# A nanobody against nucleolar RNA helicase 2-like

A glutamate on a helix lined with acidic and hydrophobic side chains is the landmark of this site. The target is nucleolar RNA helicase 2-like from jawed vertebrates (Gnathostomata), possibly just one domain of it. All structures and binding effects here are model predictions, not experimental findings.

Target sequence: MQSFPSLPLFDQALVLTPTRELAIQVARDFKDVTKRLSVACFYGGTDYKPQIFSIRSGIDILVGTPGRIRDHLQNQKVDLSQVKHVVLDEVDQMLDMGFADQVEDILGVAYKKGGWSLRSCFGSSFEEQKERMFYFW

Starting nanobody: QVQLVESGGGLVRTGGSLRLSCAASGSTKGVLFRKWYRQAPGLQREWIATIPRTRPPDYASSVEGRFTGSRENEETVYLYLNNLEPEDTAVYYCEVHDLRTGEDYWGQGTQVTVSS

Backbone model:
Amino acid sequence: MQSFPSLPLFDQALVLTPTRELAIQVARDFKDVTKRLSVACFYGGTDYKPQIFSIRSGIDILVGTPGRIRDHLQNQKVDLSQVKHVVLDEVDQMLDMGFADQVEDILGVAYKKGGWSLRSCFGSSFEEQKERMFYFW
Amino acid sequence: QVQLVESGGGLVRTGGSLRLSCAASGSTKGVLFRKWYRQAPGLQREWIATIPRTRPPDYASSVEGRFTGSRENEETVYLYLNNLEPEDTAVYYCEVHDLRTGEDYWGQGTQVTVSS
């Protein structure tokens, strides 16, 4: 996997949402506030090839639902080990919908080496966290 | 709220073994990972293991091959400490991060002392 940062100060961020509709809204919000960062939105029920191509081109902010993100992780199409920020939007709903195993698999790679180097892991609404995250970028 | 209780520490000779346990109770729905840390006198607290619900555990390089984590059930995890050395002497802590609230919870710790 190539994360090709020609920009030394950029951090990678991951936002997990319980539904594709929320993932689309969150990704749109990020695209509205930045032209410099590459934003991608992955969810199930869609073709894999465009998503794999997007990953190979480089992604700064990845938004998506747990199932599809875990698929790309397990198929070694995306490398989440460099992610600096993880947001779990509506985490109660994700856990209630049965995404606990997928969330664990994703966080296990992002948090693998024992530190809480990730800046945020939130159960609050994305709107509150978006302003916080964008303020630091 | 989550409560954590560590147990199983004690005094052992170099080369000995111990089994530590960490029991979690309370509102644990948002708790996926169980982490182990240790702190020797005068040193920083050191991460040593992460025990997920379903994936294999991860270990710090300082203990890999000697310590083994396992999960007995949703409430209780173990950390098996083998081939103990005097530098393993520390208070061992269990920690969780509750994904629902963003809160971190720690146990009170259990003392492990390894004598020559």

Numbering is sequential along each chain and follows no antibody scheme. Mutations are always in the binder.

In the starting design, the glutamate, target E104, meets L32 and F33 of the binder's CDR1 and P52, R53 and T54 of its CDR2. Binder K29, R53, R55 and R100 form salt bridges with target D96, D101, D105 and D92, respectively. Each variant is made from the current lead, the best design so far, and compared with it.

## 1. G30L and L32T

If G30L and L32T are introduced in CDR1, the predicted verdict for binding is essentially no change. Leucine at 30 rests on target L95, which glycine only grazed. Threonine at 32 gains a hydrogen bond to target E104 but gives up the leucine's contact with target V103, while binder L99 leaves target L88 and L107. Gains and losses may cancel, and the starting design remains the current lead.

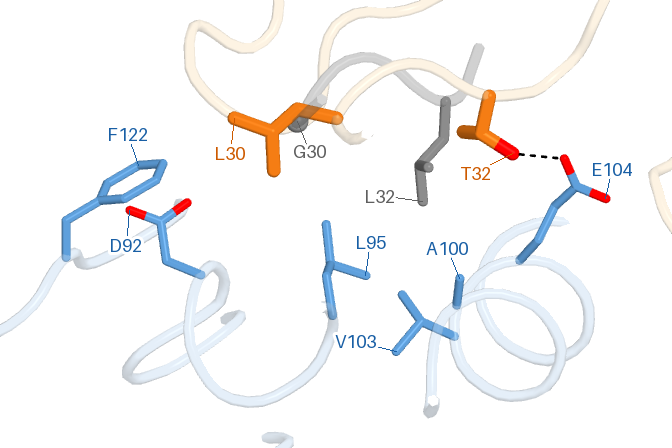
L32T and G30L near target L95, V103 and E104, with old side chains in gray, new ones in orange and target residues in blue. Each close-up shows one of several predicted models, with close polar atoms joined by dashes; the text goes by what most predictions agree on, which may be fewer bonds.

## 2. F33D, R53S, T54Y and R55L

With F33D in CDR1 and R53S, T54Y and R55L in CDR2, the binder is predicted to fall far below the current lead. No reliable complex emerges. The mutations remove the arginines paired with target D101 and D105, and replace the ring lying on target E104, L107 and G108 with a negative charge. That plausibly suits an acidic helix poorly, though no single mutation can be blamed.

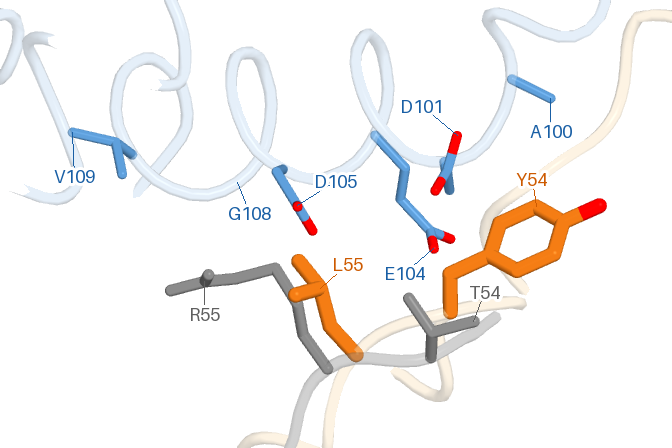
T54Y and R55L with target D101, E104 and D105.

## 3. L32Y, T54Q, D58F and R100Y

Here L32Y, T54Q, D58F and R100Y lower predicted binding. The pose is too uncertain to read new contacts from. Tyrosine cannot keep the salt bridge from binder R100 to target D92, and larger side chains at 32 and 54 may crowd target E104. The variant is dropped.

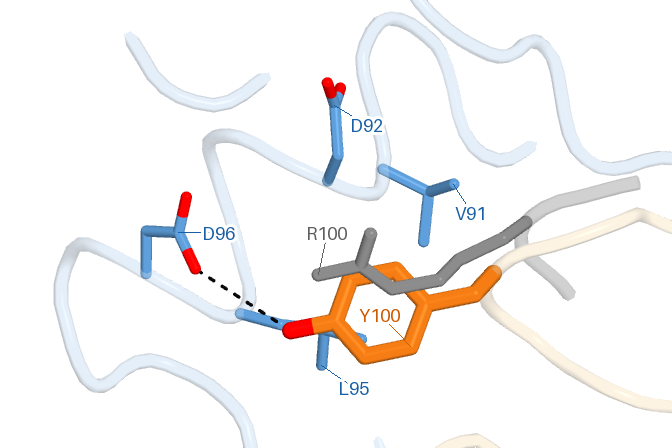
R100Y with target V91, D92, L95 and D96.

## 4. D58E and H97F

If D58E and H97F are made, the modelled verdict is a large improvement in binding. In CDR3, histidine 97 lay against target W116, whereas phenylalanine sits on target L118 and F122, a nonpolar patch suited to a hydrophobic ring. Binder F33 adds a backbone hydrogen bond to target E104, and binder R53 and L99 reach target A100 and V91, although some packing is lost elsewhere.

Position 58 in CDR2 has no lasting target contact before or after, so H97F is the likelier cause, but it is not tested alone. Both mutations pass into the current lead.

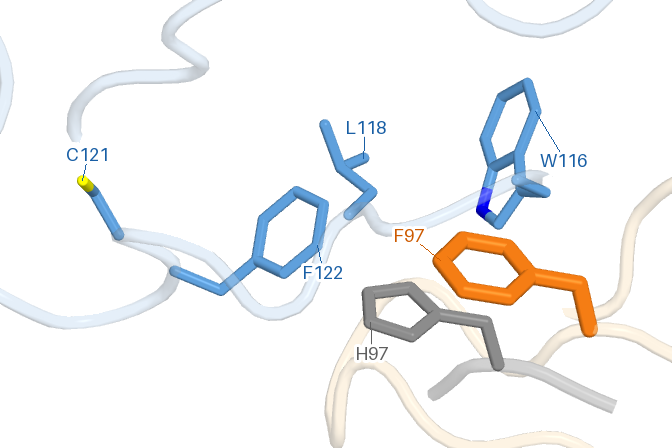
H97F among target W116, L118 and F122.

## 5. F33Y and T54I

Assessed with F33Y and T54I, the binder underperforms the current lead by a wide predicted margin. Tyrosine at 33 hydrogen-bonds to the backbone of target E104 and G108 but loses the phenylalanine's packing on G108. Threonine 54 rests on target D101 in the current lead, and isoleucine extends that contact to target E104. A hydroxyl in a snug spot, or a greasy group between carboxylates, could be costly. Neither is kept.

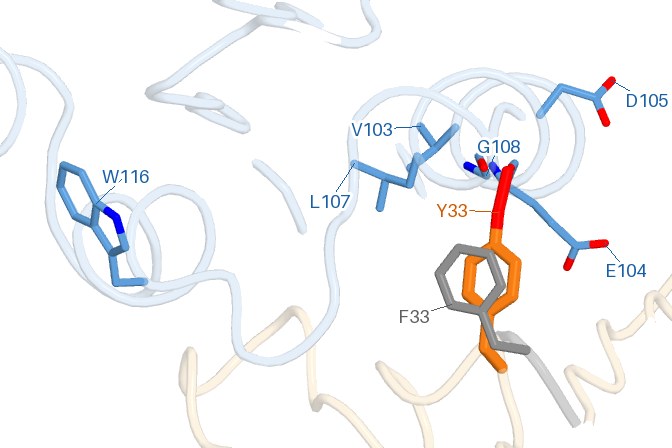
F33Y beside target E104, L107 and G108.

## 6. K29S and P52K

Here K29S and P52K sharply reduce predicted binding. Lysine 29 only skims target L95, D96 and A100 in the current lead, and serine makes no lasting contact. Lysine at 52 presses on target E104, which proline merely brushed, but forms no salt bridge. These modest shifts do not explain so large a drop, and the pair is set aside.

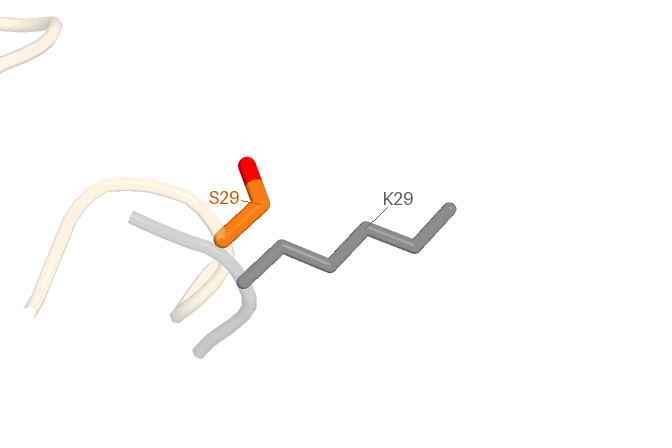
K29S, with the old binder laid onto the new pose and no target residue close enough to be drawn.

## 7. F33S, R55G, L99F and G102F

If F33S, R55G, L99F and G102F are combined, the computed verdict is severely impaired binding. No dependable pose is found. The binder gives up the ring at 33 and the salt bridge to target D105. Phenylalanine may also be too bulky for the hollow that binder L99 fills among target L88, V91, L95 and V103. These effects cannot be separated, and the current lead stands.

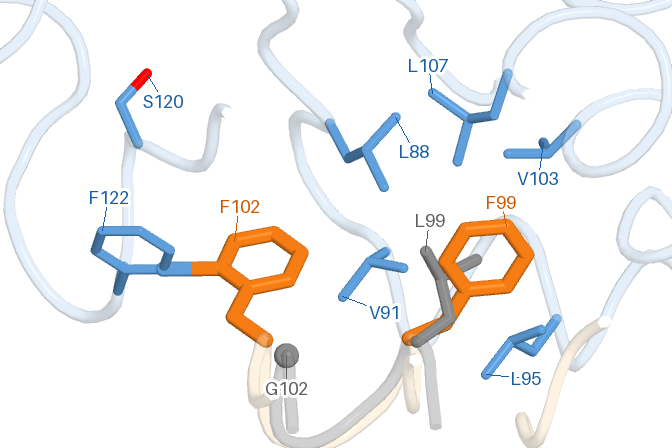
L99F and G102F with target L88, V91, L95, V103 and F122.

## 8. L32I, T54S, T101S and G102L

Carrying L32I, T54S, T101S and G102L, the binder is predicted to outperform the current lead. The clearest change is in CDR3, where glycine 102 hardly reached target L118 and F122 and leucine now lies along the strand formed by target L118, R119 and S120. Covering that surface probably helps, even though binder L99 loses target V91.

Isoleucine 32 stays on target E104, serine 54 stays on target D101, and position 101 of the binder remains without a stable contact. No mutation is isolated, and all four go into the current lead.

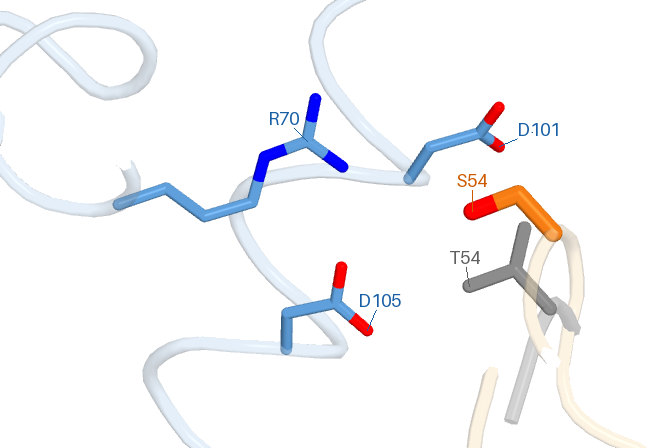
T54S near target R70, D101 and D105.

## 9. I32N and R100H

Here I32N and R100H lower predicted binding steeply. The complex can no longer be modelled with confidence. Binder I32 rested on target E104, while binder R100 paired with target D92 and lay across target L95. Histidine is shorter and mostly neutral, so it probably cannot do both of the arginine's jobs, though the asparagine may contribute too. Both are discarded.

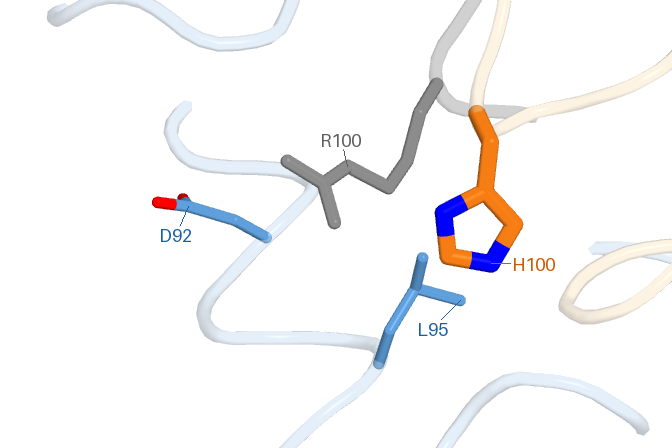
R100H with target D92 and L95.

## 10. P52V and R100Y

If P52V and R100Y are introduced, the expected verdict is weaker binding. Valine makes fuller contact with target E104 than proline did. Tyrosine covers target D92, L95 and F122 but loses the salt bridge to D92. New bridges from binder R53 to target E104 and from binder D104 to target K113 apparently do not compensate. The result fits a preference for positive charge at 100 without proving it, and the current lead is unchanged.

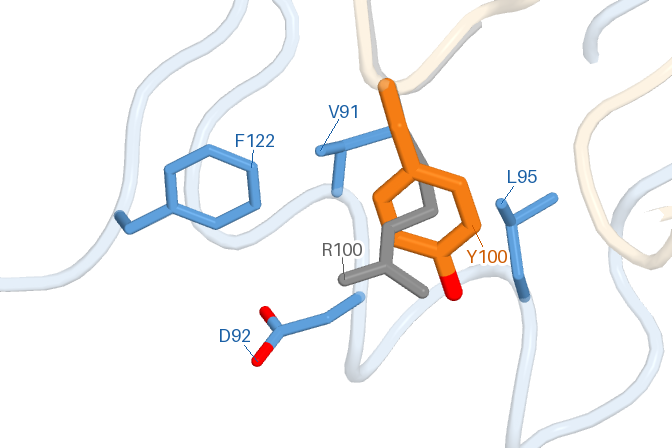
R100Y against target D92, L95 and F122.

## 11. G30P, I32G, R55P and L99P

Assessed with G30P, I32G, R55P and L99P, the binder trails far behind the current lead in predicted binding. It has no trustworthy pose. Binder L99 contacted target L88 and V103 and made a backbone hydrogen bond to target S120, a bond that proline, lacking an amide hydrogen, may disrupt. The side chains facing target E104 and D105 from 32 and 55 also go, and the prolines may distort the loops. Nothing is carried forward.

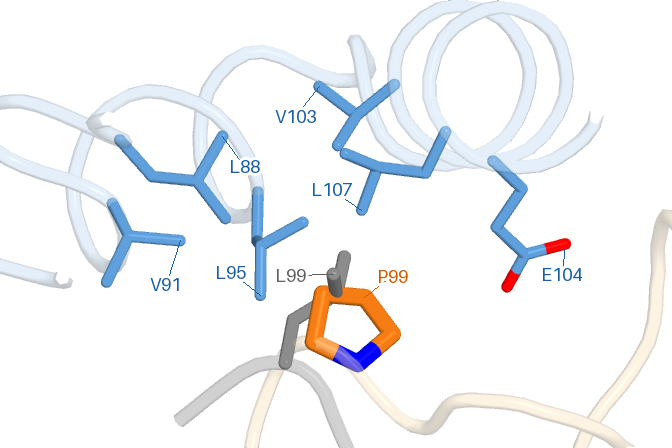
L99P among target L88, V91, L95 and V103.

## 12. V31I, P52G, L102G and E103Q

Here V31I, P52G, L102G and E103Q greatly weaken modelled binding. Glycine at 102 abandons target L118, R119 and S120 and only grazes target F122. Binder F33 also loses its backbone hydrogen bond to target E104 and its contact with target G108. Binder positions 31 and 103 stay off the interface, and 52 stays at its edge. This supports a role for leucine 102, although glycine at 52 could also loosen CDR2. The current lead stays.

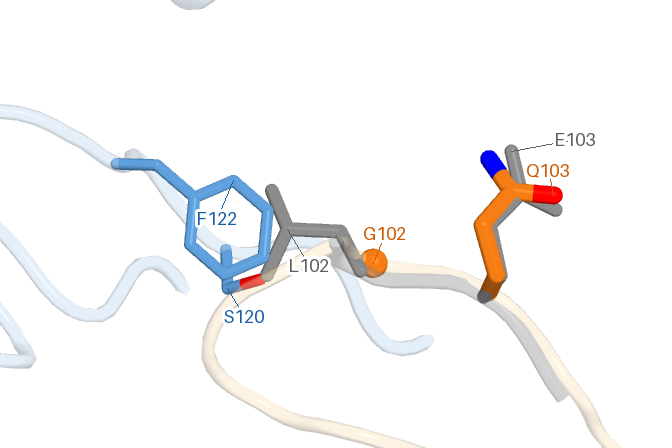
L102G and E103Q near target S120 and F122, with the old binder laid onto the new pose.

## 13. P52N and R55K

If P52N and R55K are made, the predicted verdict is about the same binding. Asparagine, like proline, only brushes target E104. Lysine keeps the arginine's packing on target D105 without its salt bridge, while binder S54 gains a hydrogen bond to that aspartate, which may make up the difference. The current lead is retained.

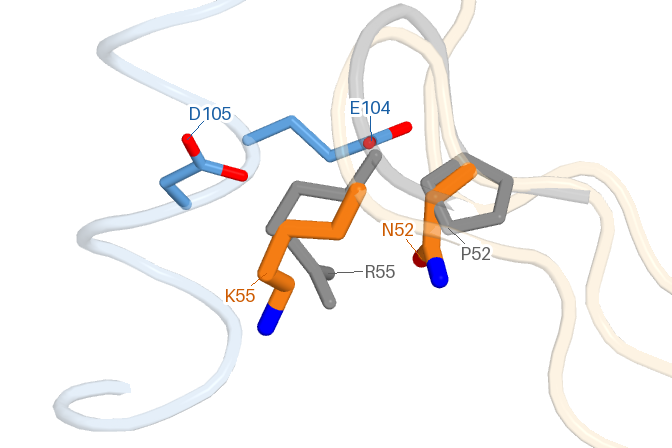
R55K and P52N beside target E104 and D105.

## 14. K29S and L99I

With K29S and L99I, the binder is predicted to perform much like the current lead. Serine loses the salt bridge that lysine 29 makes with target D96 in this lead. Isoleucine keeps target L88 and the backbone hydrogen bond to target S120, trading target V103 for V91 and L95, and binder D104 pairs with target K113. Tolerance of K29S here points to P52K as the problem in variant 6, although the backgrounds differ. Neither mutation is adopted.

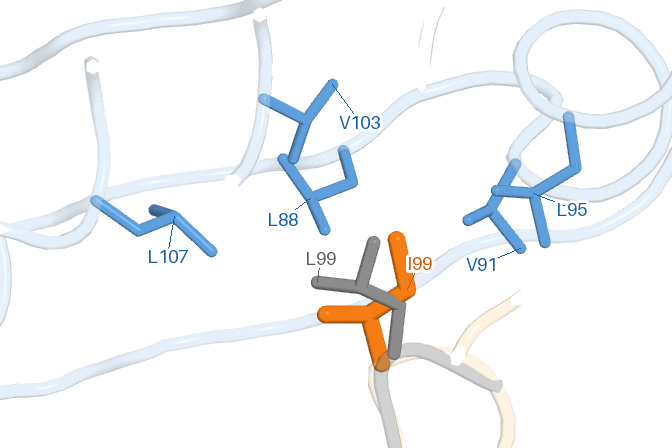
L99I among target L88, V91, L95 and V103.

## 15. P52D and L99M

Here P52D and L99M lower predicted binding. Methionine keeps the leucine's contacts and adds target V91 and L95. Aspartate at 52, however, puts a negative charge right beside target E104. Repulsion is the likelier explanation, though the mutations are not tested apart. The pair is not kept.

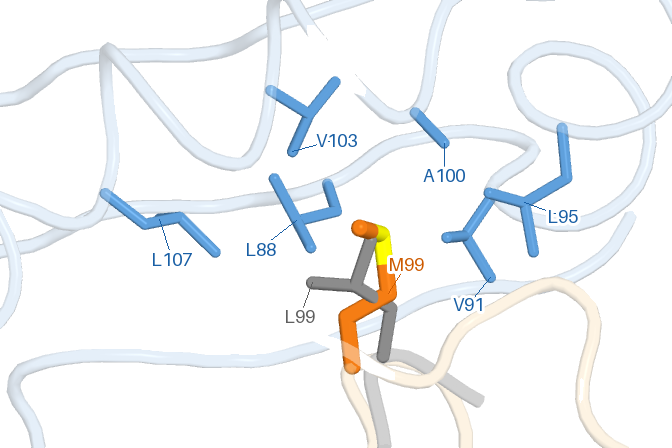
L99M among target L88, V91, L95 and V103.

## What this target wants from a binder

The best design overall is variant 8, which carries L32I, T54S, D58E, H97F, T101S and G102L. It has a confidently modelled interface and is predicted to bind far better than the starting design.

Final sequence: QVQLVESGGGLVRTGGSLRLSCAASGSTKGVIFRKWYRQAPGLQREWIATIPRSRPPEYASSVEGRFTGSRENEETVYLYLNNLEPEDTAVYYCEVFDLRSLEDYWGQGTQVTVSS

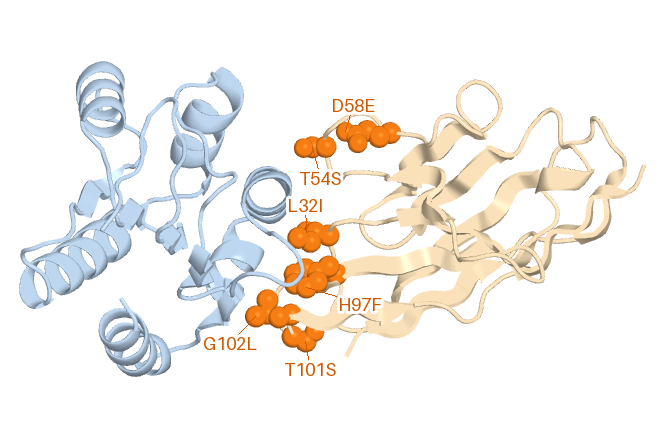
The final complex, with the target in pale blue, the binder in pale orange and the side chains that differ from the start as orange spheres.

The predictions favor a hydrophobic CDR3: phenylalanine at 97 on target L118, leucine at 102 along target L118 to S120, and leucine or isoleucine at 99 against target L88. Along the helix, they favor phenylalanine at 33 over target E104, L107 and G108, an aliphatic residue at 32 and a small polar one at 54.

They also favor positive side chains facing the target's aspartates: binder R53 at D101, R100 at D92, and arginine or lysine at 55 by D105. The bridge from binder K29 to target D96 looks dispensable.

Since every variant combines mutations, the cautions are inferences. The predictions argue against charge of either sign at 52, replacing F33 or R100, bulk at 54, returning 102 to glycine, and putting several prolines into the contact loops.